The target was an antibiotic biosynthesis monooxygenase from Halobacteriaceae.

Target sequence: MIVVQNRFEIAPGYEEAFVERFSERRGEVESQPGFHHFQLLSPATEDTETFVSMSYWDSLSAYQAWTESEAFERAHDRDAPREMFESHPTLEIHEVELEAGRFTTDA

Starting minibinder sequence: GRFLRELKAPVAGFSPSEGKFVLDLVEDMASKIERSTPVVAQLHILNNMVFFKQIRSDLPPSEQALLDQIKAIMEARIAELKAQ

Folding the sequences together gives this model.
């Protein structure tokens, strides 16, 4: 399983607007073959500067197929103010080597 | 290499303040392509093309024209990578 991270430096005053861009389009990705999970991360401490979109996929091939789909084009077909971004986004892709988490008590 | 030279040509006539996003992105993208398999290189190019498309309409006409030239170079590179 891989995680795809897109890291954003968001200008002061644009934080809420940036988060809202993801809430309207998440439904497109949830039906994609090989999709597992999505998270949008915001800075939680004053020394943390970036927002991160995190998506979890079966494989790099599953992610690539998503990026080539019409559903991806629809999910990303939204203009944004240039001033929302202090820099271009940074794409990082990692292998999930270990996972631990909260257990569902009814499982 | 060739791809970096092609990406830098359109920005050569811009001031640092006008082209900073594009210059930083061009340098980042060229570095990653040189170190990446064709599939990974395609993913980086596509990610940057999506970003450019989203901000394009909020840019001055000269910067829109710059992004259109960079986009054409990126699309040609995607086609080359898919042919490998």
């Amino acid at each position: 399983m891989i995680v795809v991270q897109n890291r954003f430096e968001i200008a002061p005053g644009y934080e809420e607007a940036f988060v809202e861009r993801f809430s309207e389009r998440r439904g497109e990705v949830e039906s994609q073959p090989g999709f597992h999970h999505f998270q949008l991360l915001s800075p939680a401490t004053e020394d943390t500067e970036t927002f991160v979109s995190m998506s979890y996929w079966d494989s790099l091939s599953a992610y690539q197929a998503w990026t080539e789909s019409e559903a991806f084009e629809r999910a990303h077909d939204r203009d944004a103010p240039r001033e929302m971004f202090e820099s271009h986004p940074t794409l990082e892709i990692h292998e999930v080597e270990l996972e631990a988490g909260r257990f569902t008590t009814d499982a | 290499g060739r791809f970096l030279r092609e990406l830098k040509a359109p920005v050569a006539g811009f001031s640092p303040s006008e082209g900073k996003f594009v210059l930083d992105l061009v340098e980042d993208m060229a570095s990653k392509i040189e170190r990446s398999t064709p599939v990974v290189a395609q993913l980086h190019i596509l990610n940057n093309m999506v970003f450019f498309k989203q901000i394009r309409s909020d840019l001055p006409p000269s910067e829109q024209a710059l992004l259109d030239q960079i986009k054409a170079i990126m699309e040609a590179r995607i086609a080359e990578l898919k042919a490998q």

All structures and binding effects described here, however plausible, were computed rather than measured.

The first variant carried L43S in binder helix 3, where Leu43 rested against target Leu60, Tyr63 and Gln64. The predicted outcome was a loss of affinity. Ser43 only grazed these residues, probably because it was too small and polar to cover this largely hydrophobic patch.

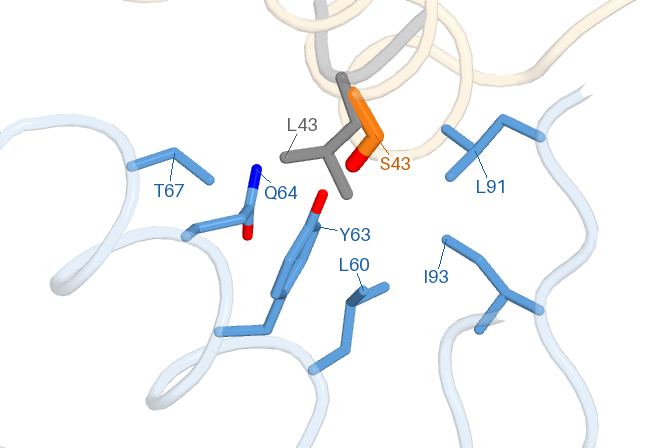
L43S beside target Leu60, Tyr63 and Gln64, with the old side chain gray, the new one orange and target residues blue. Only one of the repeated predictions is pictured each time, with dashes for its possible hydrogen bonds; the text follows the consensus of the predictions, so the two can differ.

The next variant combined V39Y in helix 3 with L59E in the following loop. In the parent, Val39 touched target Leu60, and Leu59 touched target Arg82. Modeling suggested a large loss of affinity. Tyr39 kept its contact and hydrogen-bonded to target Gln64, but Glu59 found no stable partner, and the polar contacts of binder residues 53–57 were rearranged. Disruption there may have outweighed the new bond, although neither mutation was tested alone.

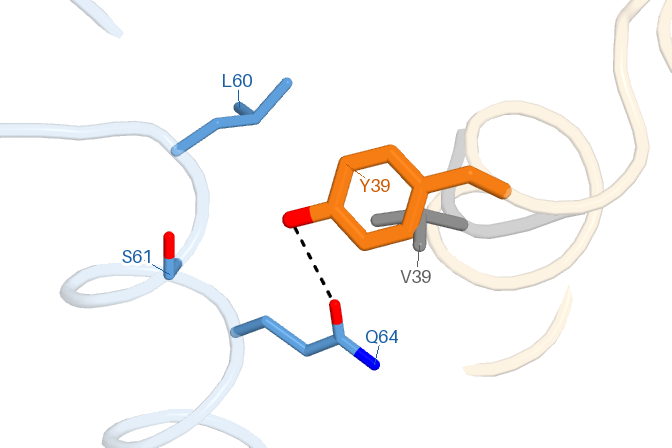
V39Y beside target Leu60, Ser61 and Gln64.

K82R altered a helix 4 lysine that formed a salt bridge with target Glu68. All told, the variant was predicted to bind much like the parent, and it was not carried forward. Arginine preserved the bridge, suggesting that either positive side chain served.

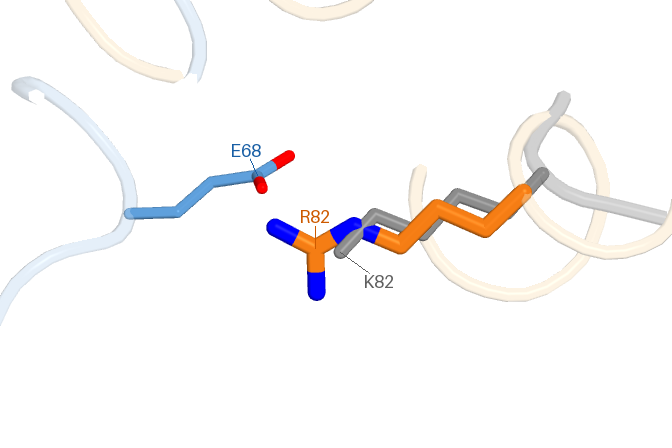
K82R beside target Glu68.

N48M replaced a helix 3 asparagine that only brushed target Pro89. Predicted affinity was essentially unchanged, and the parent was kept. Met48 made no lasting contact, so its hydrophobic surface apparently went unused.

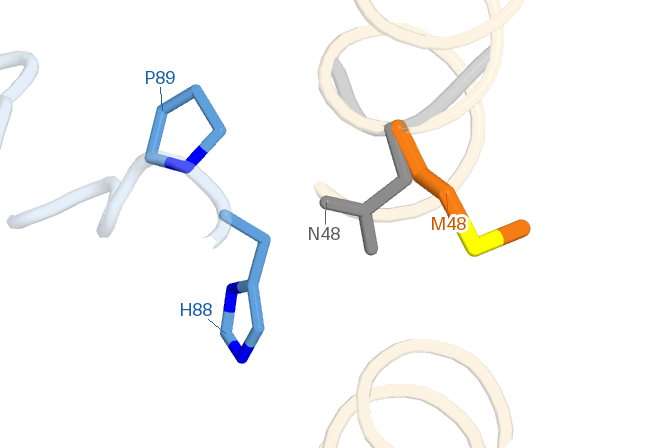
N48M beside target His88 and Pro89.

F21H and L46D were introduced together. Phe21, in helix 2, lay against target Arg82, Phe85 and Ser87, while Leu46, in helix 3, just reached target Thr67. Modeling suggested that the binder lost affinity. His21 retained only target Arg82, Asp46 had no steady partner, and the bridge from binder Lys82 to target Glu68 disappeared. Reduced nonpolar packing at either site could have been responsible.

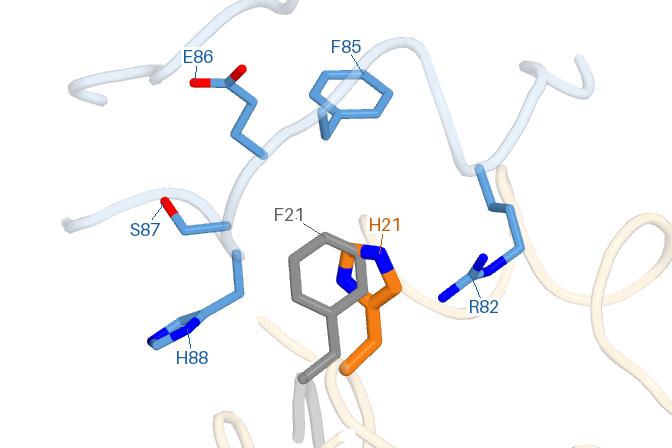
F21H beside target Arg82, Phe85 and Ser87.

L43Y put an aromatic ring in place of the leucine facing target Leu60, Tyr63 and Gln64. Overall, this variant was expected to bind more weakly. Tyr43 kept those neighbors and reached target Ile93, while binder Lys82 lost its salt bridge. Taken with L43S, this suggested that the patch preferred a medium-sized aliphatic side chain.

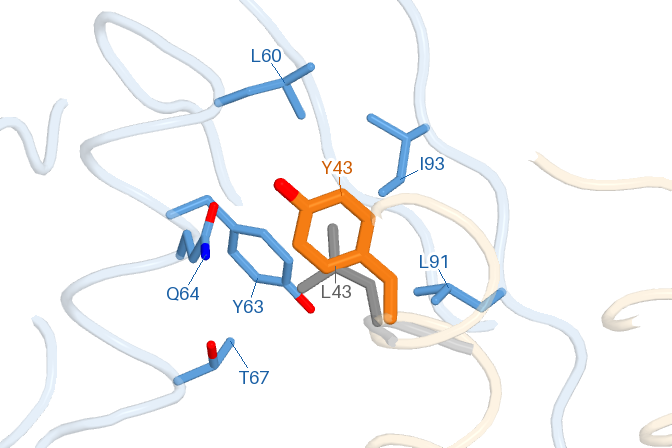
L43Y beside target Leu60, Tyr63, Gln64 and Ile93.

L25A in helix 2 was paired with H44E in helix 3. Leu25 had contacted target His88, and His44 had contacted target Leu91. The predicted outcome was a gain of affinity, and this variant became the parent. Ala25 still touched target His88, whereas Glu44 scarcely reached target Leu91. New hydrogen bonds joined binder Asp28 to target His88 and binder Gln42 to target Gln64. The smaller alanine may have let helix 2 settle more favorably, but the two mutations' effects were not separated.

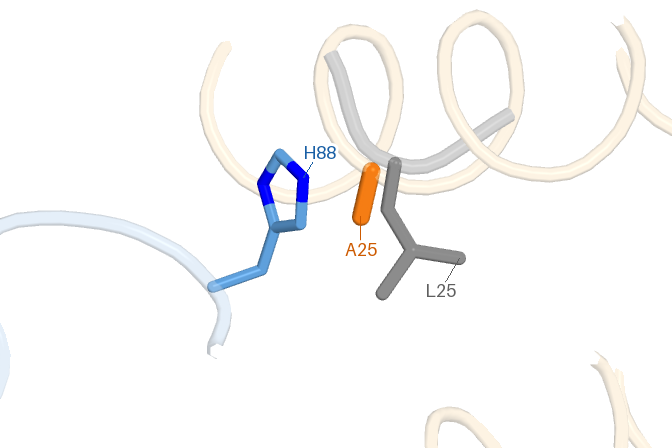
L25A beside target His88.

S17K changed a helix 2 serine that had no persistent contact with the target. Modeling suggested that, upon this mutation, affinity fell sharply. The variant could not be placed reliably on the target, and the parent's contacts offered no explanation.

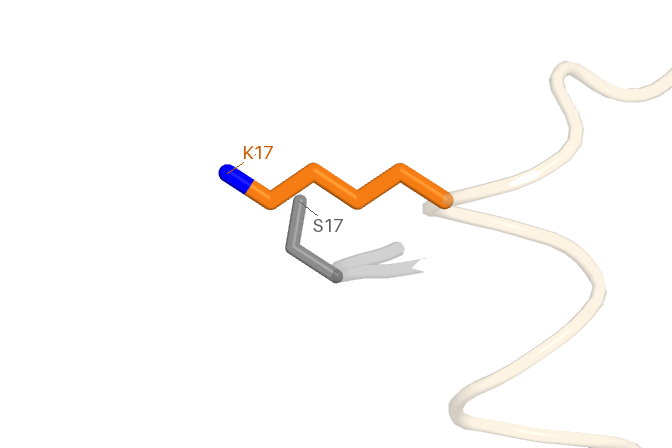
S17K, with the variant laid onto the parent's pose and no target residue near enough to draw.

A25M was combined with I55L in helix 3. Ala25 sat against target His88, and Ile55 against target Arg82 and Phe85. All told, the variant was predicted to bind far more weakly. Met25 kept its partner, but Leu55 moved to target Pro89. Binder Glu63 gained a salt bridge with target Arg82, while binder Val39 and Leu43 left target Leu60 and binder Gln42 lost its hydrogen bond. Added bulk at position 25, altered branching at 55, or both may have shifted the binder.

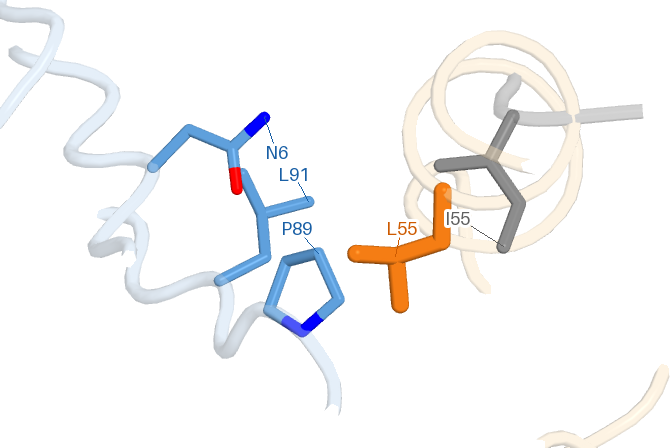
I55L beside target Asn6, Pro89 and Leu91, with the parent laid onto the variant's pose.

F51N replaced the helix 3 phenylalanine nestled among target Phe85, His88 and Pro89. The predicted outcome was a large loss of affinity. No dependable binding arrangement emerged, consistent with removal of a hydrophobic anchor that a small amide could not replace.

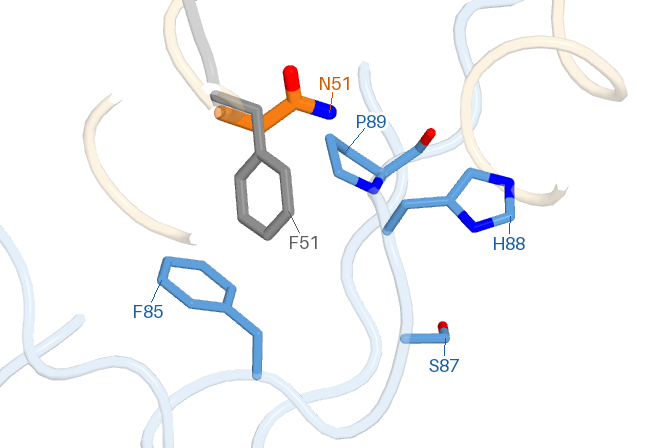
F51N laid onto the parent's pose, beside target Phe85, His88 and Pro89.

F51Y added a hydroxyl to the same ring, which faced target Phe85, His88 and Pro89. Modeling suggested a severe drop in affinity, and the binder's placement was again uncertain. Aromatic character alone seemed insufficient, perhaps because the site lacked room or a hydrogen-bond partner for the hydroxyl.

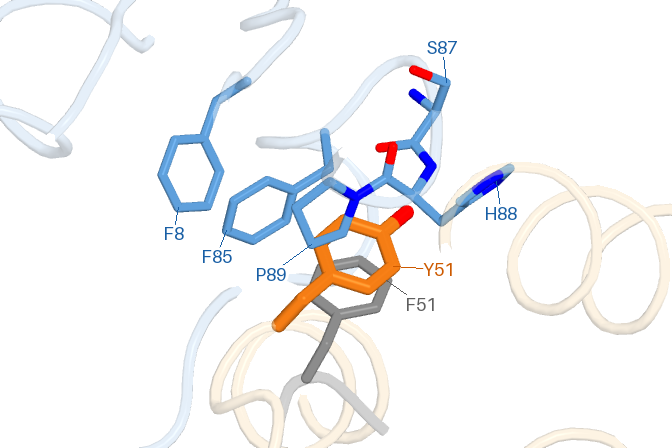
F51Y laid onto the parent's pose, beside target Phe8, Phe85, His88 and Pro89.

F21A was tested with D58E. In this parent, Phe21 touched target Arg82 and Ser87, while Asp58, at the end of helix 3, lay against target Pro81 and Arg82 and hydrogen-bonded to the latter's backbone. Overall, the variant was expected to bind more weakly. Ala21 hardly reached target Arg82. Glu58 kept target Pro81 but lost the backbone bond and lay near the like-charged target Glu83. Both the missing ring and the longer acid were plausible causes.

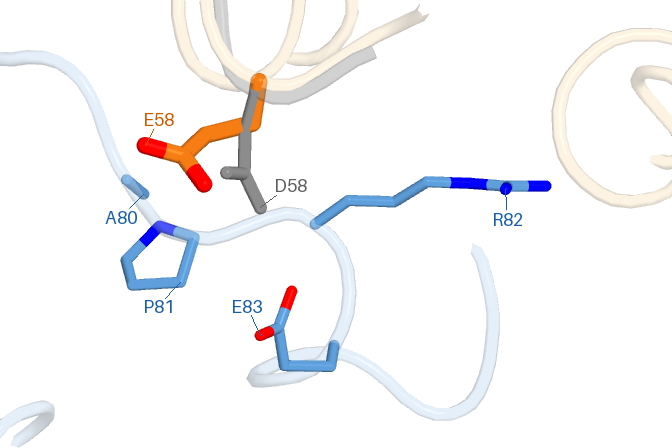
D58E beside target Pro81, Arg82 and Glu83.

F21W and V40L changed the ring contacting target Arg82 and Ser87 and a helix 3 valine that skimmed target Leu60. The predicted outcome was a steep loss of affinity. The modeled complex was too uncertain to assign contacts, though either larger side chain might have crowded the fit.

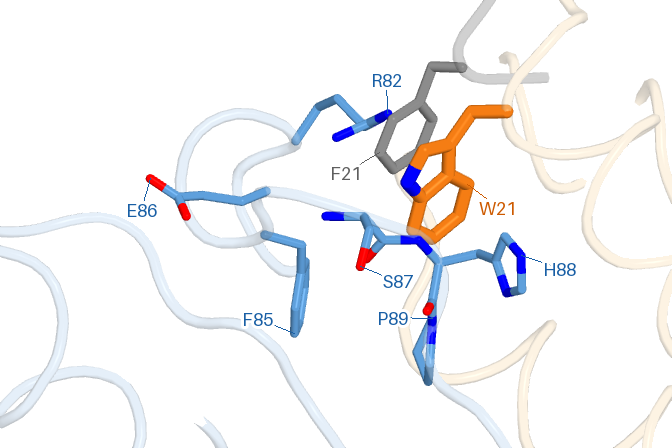
F21W beside target Arg82, Phe85 and Ser87.

L43Y was then tried in the L25A/H44E parent, where Leu43 touched target Leu60, Tyr63, Gln64 and Thr67. Modeling suggested that the binder lost affinity. Tyr43 reached target Ile93 and hydrogen-bonded to target Gln64, and binder Phe21 and Asn48 gained contacts, but binder Val39 parted from target Leu60. As before, leucine's fit seemed to matter more than additional contacts.

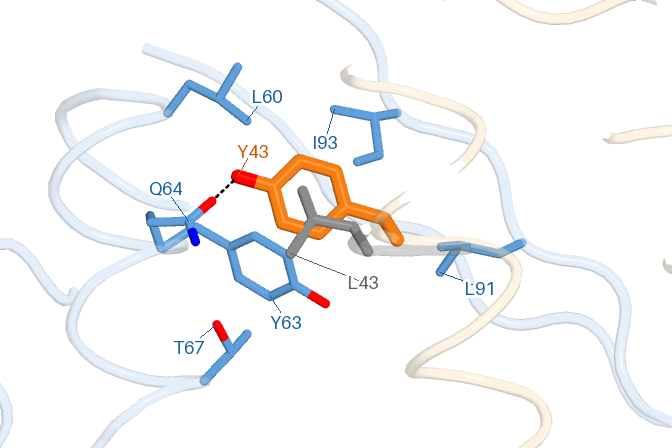
L43Y beside target Leu60, Tyr63, Gln64, Thr67 and Ile93.

E44F replaced the glutamate that made only glancing contact with target Leu91. All told, the variant was predicted to bind more strongly, and it became the parent. Phe44 packed against that leucine, which probably suited a nonpolar ring better than a carboxylate. Binder Glu18 also gained a salt bridge with target Arg82, although binder Gln42 and Lys82 lost their polar links to the target.

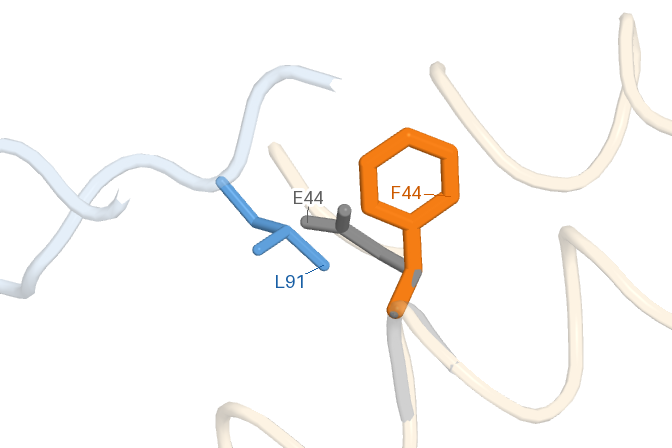
E44F beside target Leu91.

F44M was paired with L46Y. Phe44 rested on target Leu91, and Leu46 now lay against target Thr67 and Phe72. The predicted outcome was a loss of affinity. Met44 only grazed its partner, and Tyr46 contacted target Glu68 instead. Binder Gln42 and Lys82 regained their polar links, while binder Glu18 lost its bridge. Poorer hydrophobic packing at either mutated position may have accounted for the decline.

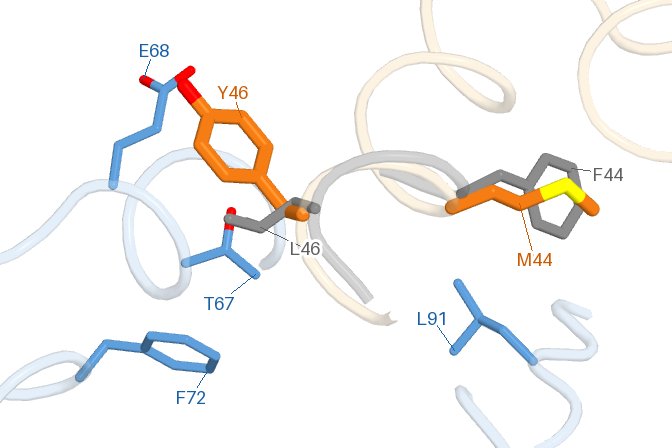
L46Y and F44M beside target Thr67, Glu68, Phe72 and Leu91.

The best design overall was the E44F variant, which differed from the start by L25A and H44F and was predicted to bind far more strongly than that design.

Final sequence: GRFLRELKAPVAGFSPSEGKFVLDAVEDMASKIERSTPVVAQLFILNNMVFFKQIRSDLPPSEQALLDQIKAIMEARIAELKAQ

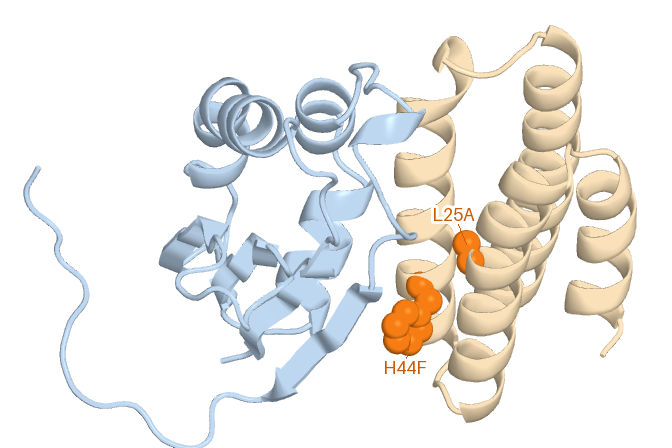
The final complex, with the target pale blue, the binder pale orange and side chains differing from the start as orange spheres.

The predictions favored a binder whose helix 3 presented a closely fitted hydrophobic face. Leu43 met target Leu60 and Tyr63, Phe44 met target Leu91, Leu46 and Val50 met target Phe72, and Phe51 and Ile55 met the target loop around Phe85. Polar contacts accompanied this face, including untested ones from binder Asn47, Lys53, Gln54 and Ser57 to target Asn6, Asp77, Arg21 and Asp79, respectively. Paired mutations gave more tentative support to phenylalanine at binder position 21, a small residue at 25, the short aspartate at 58 and leucine at 59. The models disfavored serine or tyrosine at 43, asparagine or tyrosine at 51, and lysine at 17. In general, they preferred nonpolar side chains of matching size and shape on the target's hydrophobic patches over added bulk or extra hydrogen bonds alone.